The starting design is a 66-residue helical minibinder set against a DUF3990 domain-containing protein from Bacteroidales.

Target: MSNNVGGRKMKIKVYHGGIETIEKPVCAFGRKNLDFGQGFYVTDMREQAVKWAVLTAQKRKGQPVINRYLLDKDALKKEARFKIFKAYDTEWLEFIVASRQGFNPSARYDYIEGGIADDRVIDTVNLYISGLMSADIALKRLAMHQPNNQICLLNQSLTDKYLEYDRTESAE

Starting binder: NEEEERWEKVKDPLFDKLKSEVAKVKKNDPDAAIDIFSDMSSEVKKEGGRLGYDEFLAYFVELMKE

The predicted pose of the binder on its target:
Amino acid sequence: MSNNVGGRKMKIKVYHGGIETIEKPVCAFGRKNLDFGQGFYVTDMREQAVKWAVLTAQKRKGQPVINRYLLDKDALKKEARFKIFKAYDTEWLEFIVASRQGFNPSARYDYIEGGIADDRVIDTVNLYISGLMSADIALKRLAMHQPNNQICLLNQSLTDKYLEYDRTESAE
Amino acid sequence: NEEEERWEKVKDPLFDKLKSEVAKVKKNDPDAAIDIFSDMSSEVKKEGGRLGYDEFLAYFVELMKE
């Protein structure tokens, strides 16, 4: 309901954690072979963005910052080829494995939303890839965790149109 | 680069520790061996980043095949 006003839904707040102000995100600057591919990753959970900002600042010597954006999610999805993963399930696992192995399954999408393989689950994913863990056991271990929630914006034109920079804050 | 140089300085002790701890359990409890790897992997990422993690994972896979 908070996103509905008179039949037009409100924009949502999304966050990027890092060490730099990013007023104009560029999808092509993202790392290749990430979970949802090369794009600009944001979350509606500020605390996850803070975690990423602090980790990045520790590794690259910088001040942790949070970039906040307003995303017209409904308008974007009307124009986008999108994929939503609701759980760490078989479909998610197969997608993540293909992406991390360089098969680029995200190439057919403009917007992907779901959990990424963070520190809680990354070992399970890699042990499955390596053949030390069966799919059945991997899925049982994955089911023990609630997914984080990340949005990967893969299309620059749609990102420019529907992701509006709001402000940058210190992460602490 | 500095991350690679730091990793080379700490690599052997971490690999030796993994080998000894895994050897205690892998034949009777391979899930415990996986848990040992998982416990150590966060320290490896701290010291060697992605490169260190990839090498450590590859070493663990080799140990489990022995």

All structures and outcomes here are predictions, untested by experiment.

The binder sits on its second and third helices. Its Ile34, Phe37, Phe60, Val61 and Met64 cover a hydrophobic patch formed by target Leu127, Leu132 and Met133. Binder Ser41 and Tyr53 hydrogen-bond to target Asp123, binder Tyr53 and Leu57 meet target Asn126, and binder Asp35 forms a salt bridge with target Arg141. Below, residues are the binder's unless marked as the target's.

## Step 1

Asparagine in place of Asp31 and Ser41, tryptophan in place of Phe37 and arginine in place of Tyr53 are strongly disfavored by the calculation. No reliable pose emerges, perhaps because the side chains around target Asp123 all change at once.

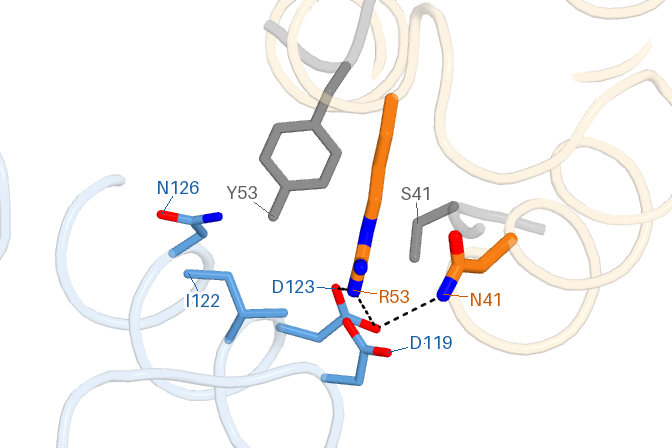
Arg53 and Asn41 near target Asp123 and Asn126, with old side chains gray, new ones orange and target residues blue. In every panel, a dashed line is a polar contact in that particular model; the text goes by what most predictions agree on, which may be fewer bonds.

## Step 2

The calculation strongly disfavors tyrosine in place of Asp31, tryptophan in place of Asp35, histidine in place of Tyr53 and glycine in place of Val61. The binder's placement becomes uncertain. The acid that paired with target Arg141 is gone, and glycine offers target Leu132 no side chain.

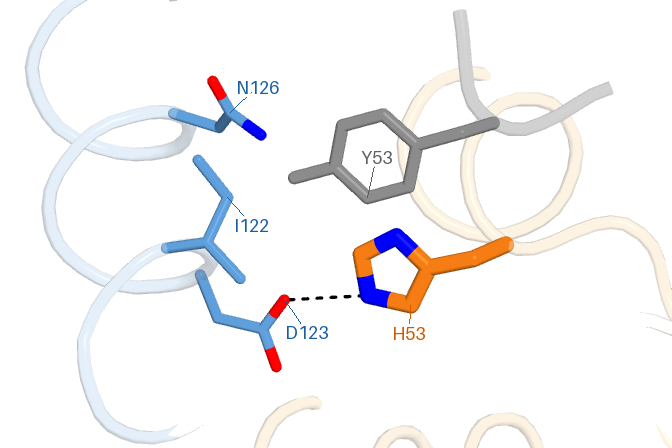
Histidine in place of Tyr53, near target Asp123 and Asn126.

## Step 3

Alanine in place of Glu3, glutamate in place of Asp35, glycine in place of Arg50 and phenylalanine in place of Tyr53 are heavily disfavored. There is no dependable pose. Losing the tyrosine hydroxyl, and its hydrogen bonds to target Asp123 and Asn126, may contribute.

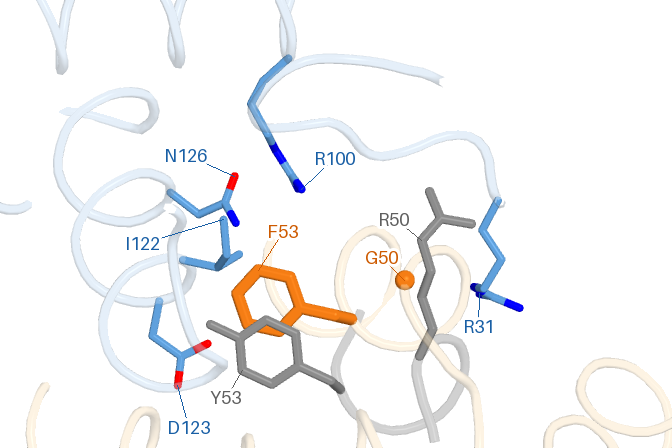
Phe53 and Gly50 with target Arg31, Asp123 and Asn126.

## Step 4

With glutamine in place of Asp35 and valine in place of Leu57, the design is strongly disfavored and cannot be placed reliably. Glutamine lacks the charge that matched target Arg141, while valine, shorter and less suited to helices, may fall short of target Asn126.

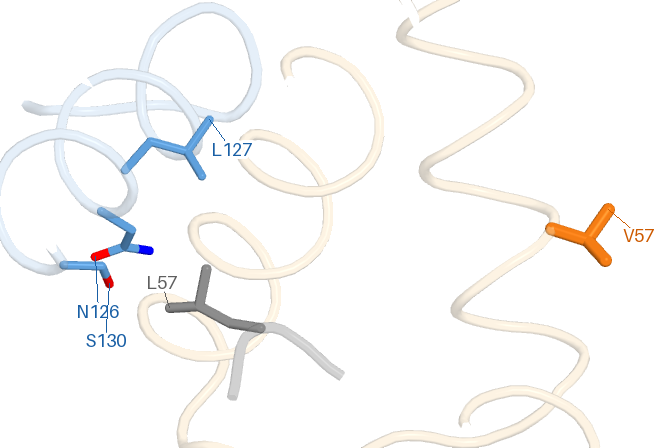
Valine in place of Leu57, overlaid on the earlier pose near target Asn126 and Leu127.

## Step 5

Leucine in place of Glu3, phenylalanine in place of both Lys45 and Leu57, and glutamine in place of Tyr53 are strongly favored. This becomes the best design so far.

The pose shifts. Gln53 keeps tyrosine's hydrogen bond to target Asp123 but trades the one to target Asn126 for the backbone of target Asp119. Phe45 rests against that same residue, where lysine only grazed the target. Phe57 extends leucine's contact with target Asn126 to target Leu127, and Leu3 just brushes target Gln58. Ser38 gains a hydrogen bond to target Arg141, while Val61 leaves target Leu132. Broader aromatic packing around a flexible amide plausibly helps, though no single edit can be credited.

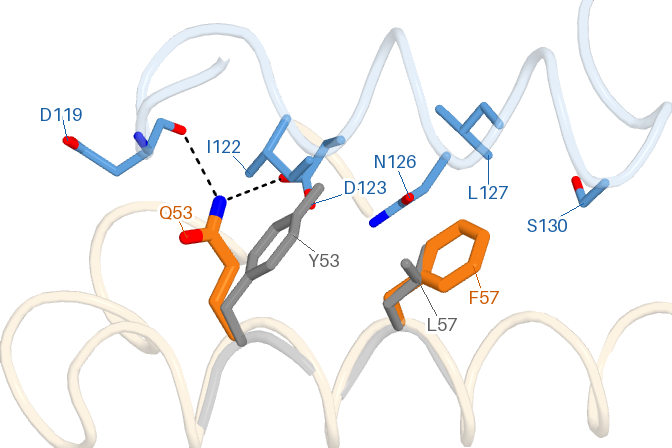
Gln53 and Phe57 near target Asp119, Asp123 and Leu127, with the old binder overlaid on the new pose.

## Step 6

Tryptophan in place of Glu2, asparagine in place of Phe45, valine in place of Arg50 and leucine in place of Met64 are strongly disfavored. No trustworthy pose remains, possibly because packing against target Asp119, Ile122 and Leu132 is disturbed together.

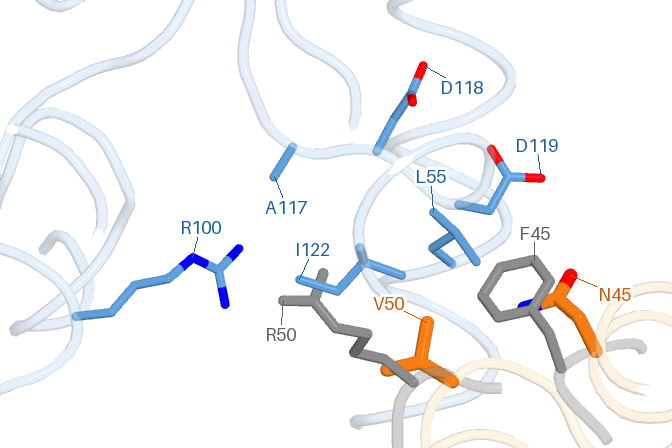
Val50 and Asn45 near target Arg100, Asp119 and Ile122.

## Step 7

The calculation favors lysine in place of Pro30 with alanine in place of Val44, and both carry forward into the best design so far. Proline had no lasting contact, whereas Lys30 lies against target Leu132, presumably through its hydrocarbon stem. Arg50 gains packing on target Asp119. Position 44 stays off the target, so any contribution from it is probably indirect.

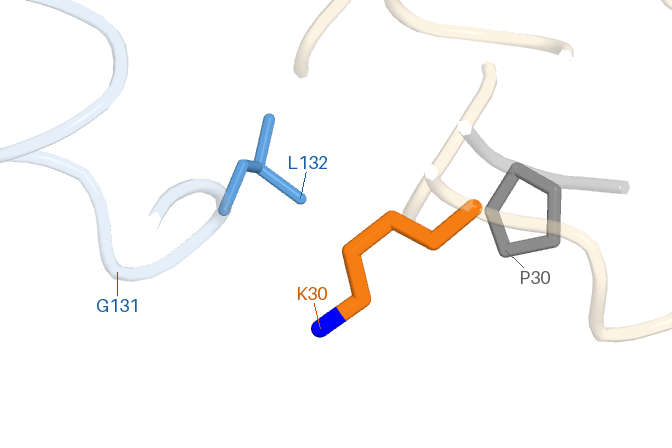
Lysine in place of Pro30, beside target Gly131 and Leu132.

## Step 8

Serine in place of Asn1 and lysine in place of Asp39 leave the calculation about indifferent, and neither is kept. Asn1 hydrogen-bonds to the backbone of target Lys59, which serine merely skims, so that bond seems dispensable. Position 39 has no steady contact either way.

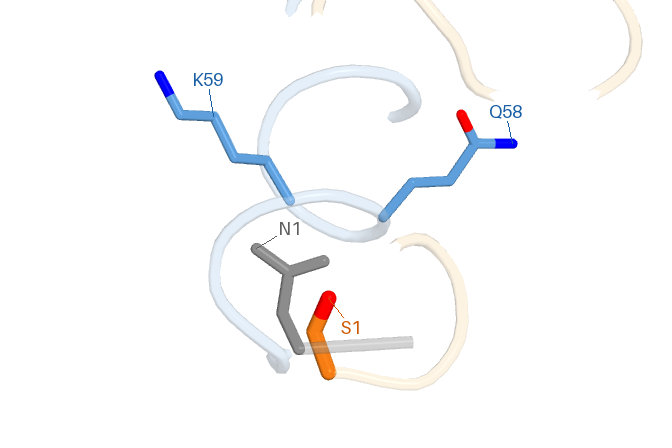
Serine in place of Asn1, beside target Gln58 and Lys59.

## Step 9

Asparagine in place of Asp16 and glutamate in place of Arg50 are neither favored nor disfavored, and are not kept. Arg50 packs against target Asp119 and Ile122 but sits near the like charge of target Arg100. Glu50 instead forms a salt bridge with target Lys59, apparently an even trade. Position 16 stays outside the interface.

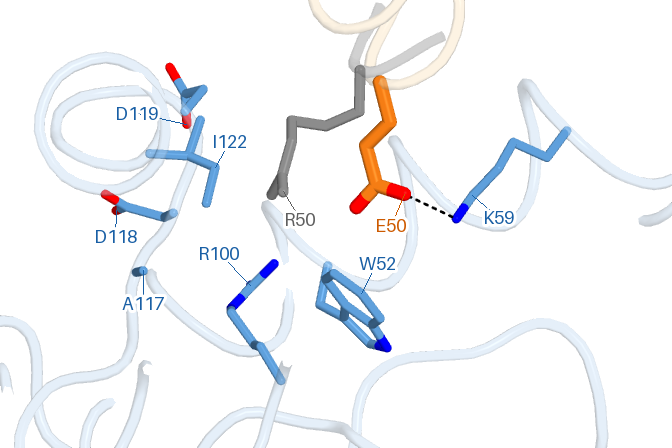
Glutamate in place of Arg50, among target Lys59, Arg100 and Ile122.

## Step 10

Tyrosine in place of Ser41 and tryptophan in place of Phe60 are heavily disfavored. The pose is unresolved. Both edits add bulk, which may crowd serine's site at target Asp123 or phenylalanine's at target Leu127 and Leu132.

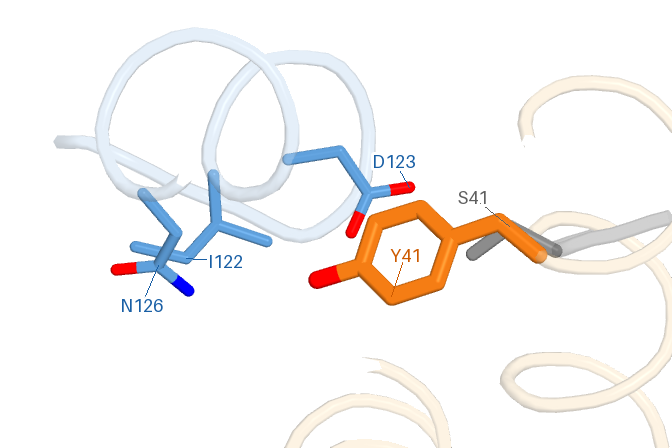
Tyrosine in place of Ser41, overlaid on the earlier pose near target Asp123 and Asn126.

## Step 11

The calculation disfavors proline in place of Glu2 with leucine in place of Phe37. Pro2 meets target Lys61 more fully than glutamate did. Leu37 still reaches target Leu127 but loses target Asp123, against which Gln53 also stops packing. Thinner coverage there may outweigh the gains elsewhere.

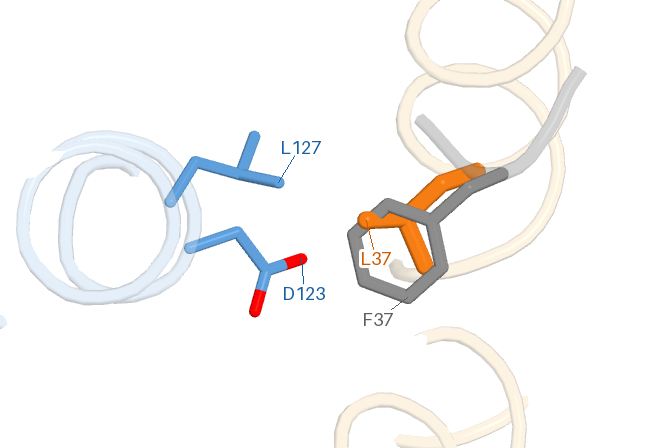
Leucine in place of Phe37, beside target Asp123 and Leu127.

## Step 12

Isoleucine in place of Arg50, lysine in place of Gln53, serine in place of Phe57 and leucine in place of Met64 are strongly disfavored. The binder finds no convincing placement. Likely costs include the amide that bonded to target Asp119 and Asp123 and the ring that covered target Leu127.

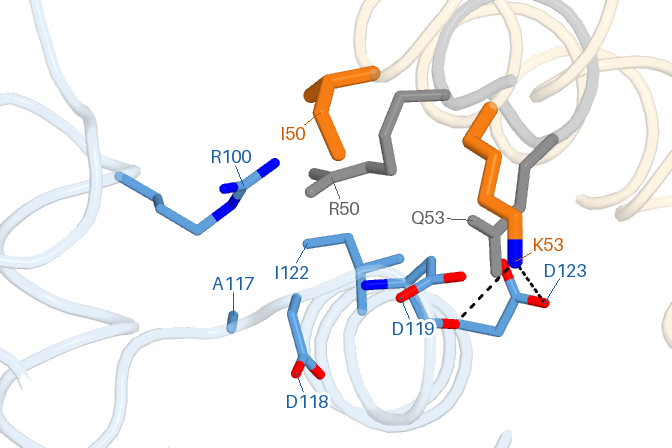
Lys53 and Ile50 near target Asp119, Ile122 and Asp123.

## Step 13

With glutamate in place of Arg50 and arginine in place of Gln53, the design is strongly disfavored. Glu50 again pairs with target Lys59. Arg53 lies against target Ile122, without glutamine's hydrogen bonds to target Asp119 and Asp123. Since Glu50 was tolerated in step 9, arginine is the likelier cause, despite a charge that would seem to suit these acids.

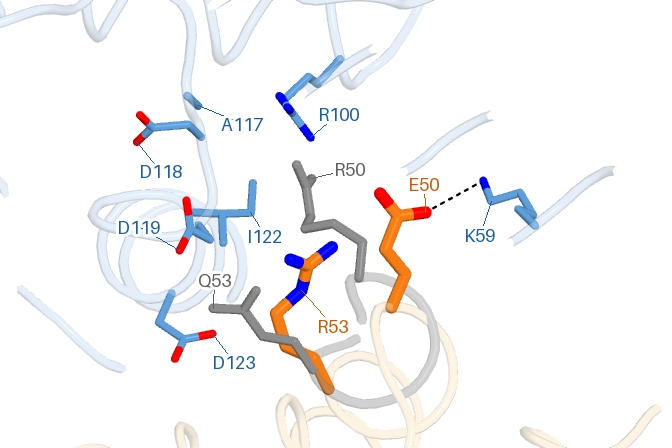
Glu50 and Arg53 among target Lys59, Asp119, Ile122 and Asp123.

## Step 14

The calculation heavily disfavors serine in place of Asn1, alanine in place of Leu3, aspartate in place of Phe37 and asparagine in place of Gln53. No pose is dependable. Asp37 may repel target Asp123, and Asn53 may be too short for glutamine's hydrogen bonds.

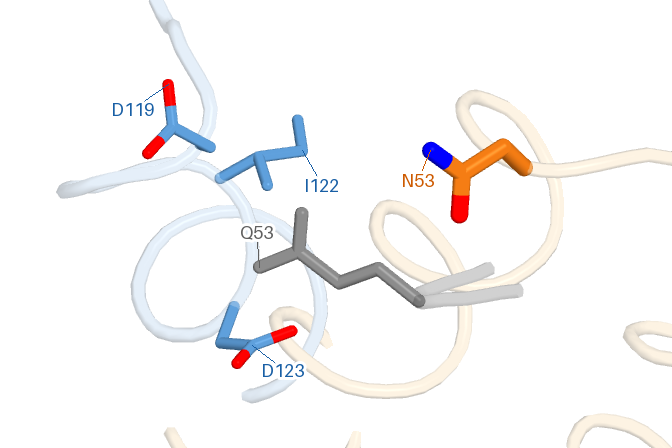
Asparagine in place of Gln53, overlaid on the earlier pose near target Asp119 and Asp123.

## Step 15

Glutamate in place of Leu3, lysine in place of Phe45, tyrosine in place of Gln53 and leucine in place of Phe57 are strongly disfavored. This reverses step 5, and the pose shifts. Lys45 gains a salt bridge to target Asp123 and Tyr53 recovers its original hydrogen bonds, but Leu57 misses target Leu127 and Ser38 loses target Arg141. The new polar contacts apparently cannot make up for the lost fit.

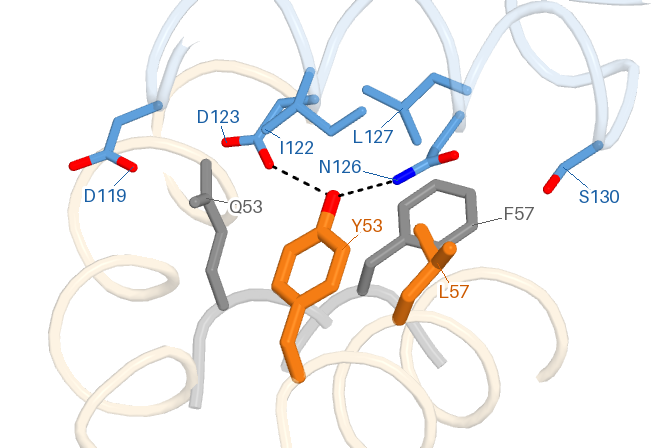
Tyr53 and Leu57 near target Asp123, Asn126 and Leu127.

## Step 16

Aspartate in place of both Gln53 and Phe57 is disfavored by a wide margin, leaving no reliable pose. Repulsion from target Asp119 and Asp123 is plausible, as is the cost of putting a charge where a ring covered target Leu127.

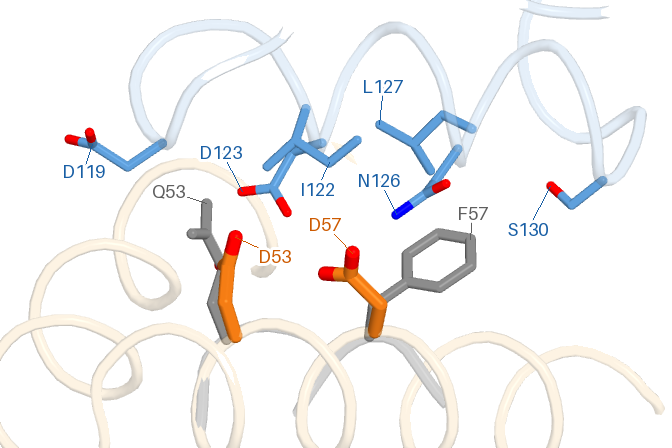
Asp53 and Asp57, overlaid on the earlier pose near target Asp119, Asp123 and Leu127.

## Step 17

Asparagine in place of Lys30 and Gln53, lysine in place of Ser41 and isoleucine in place of Met64 are strongly disfavored. The placement is uncertain. The edits alter the hydrogen-bond partners of target Asp123 and packing partners of target Leu132, so the cause cannot be isolated.

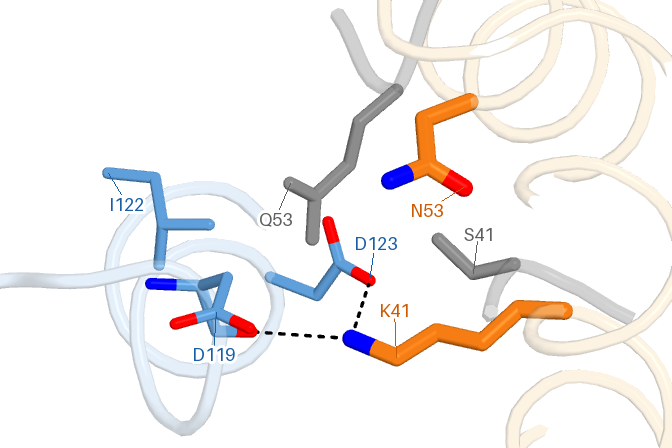
Asn53 and Lys41 near target Asp119 and Asp123.

## Step 18

The calculation strongly disfavors tyrosine in place of Asn1, Leu3 and Lys30 together with tryptophan in place of Arg50. Trp50 spreads beyond arginine's footprint to target Trp52, Lys59 and Asp118, and Tyr3 settles against target Gln58. However, Tyr1 loses the hydrogen bond to target Lys59, Tyr30 leaves target Leu132, and Ile34 comes off target Leu127 and Leu132. Packing at the edge may come at the hydrophobic patch's expense.

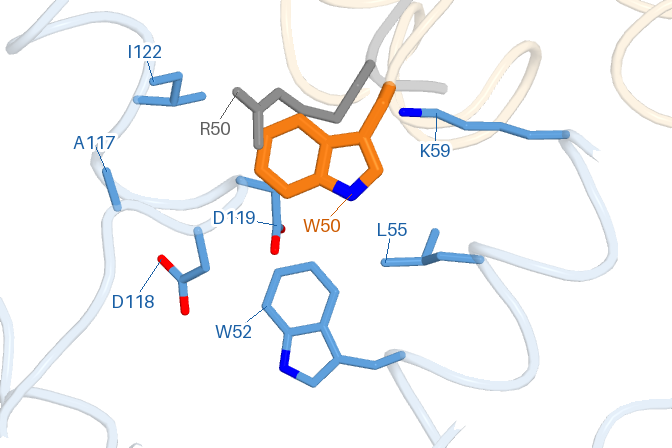
Tryptophan in place of Arg50, among target Trp52, Lys59, Asp118, Asp119 and Ile122.

## The best design overall

The design from step 7 is strongly favored over the start and has a confidently predicted interface. It carries Leu3, Lys30, Ala44, Phe45, Gln53 and Phe57.

Final binder: NELEERWEKVKDPLFDKLKSEVAKVKKNDKDAAIDIFSDMSSEAFKEGGRLGQDEFFAYFVELMKE

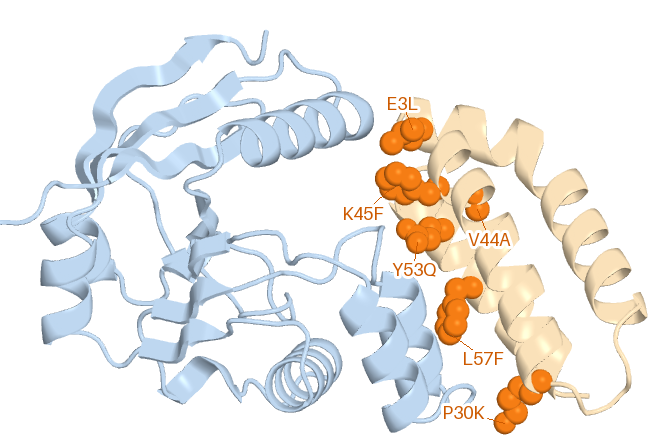
The final complex, with the target pale blue, the binder pale orange and side chains that differ from the start as orange spheres.

## What this target wants

The predictions favor nonpolar cover over target Leu127 and Leu132, supplied by Ile34, Phe37, Phe57, Phe60, Met64 and probably the stem of Lys30. Around target Asp119 and Asp123, they favor neutral hydrogen-bond donors, a small serine at 41 and a glutamine at 53, flanked by phenylalanines at 37 and 45. Ser38 adds a hydrogen bond to target Arg141. Positions 1, 16 and 39 appear more tolerant, and position 50 accepts arginine or glutamate.

The predictions disfavor designs with charge or a shorter amide at 53, smaller or acidic side chains at 37 and 57, or added bulk at 41 and 60. These edits all came in combinations, so each preference is an inference. Extra contacts elsewhere are not expected to improve binding if they draw the binder off the target's leucine patch.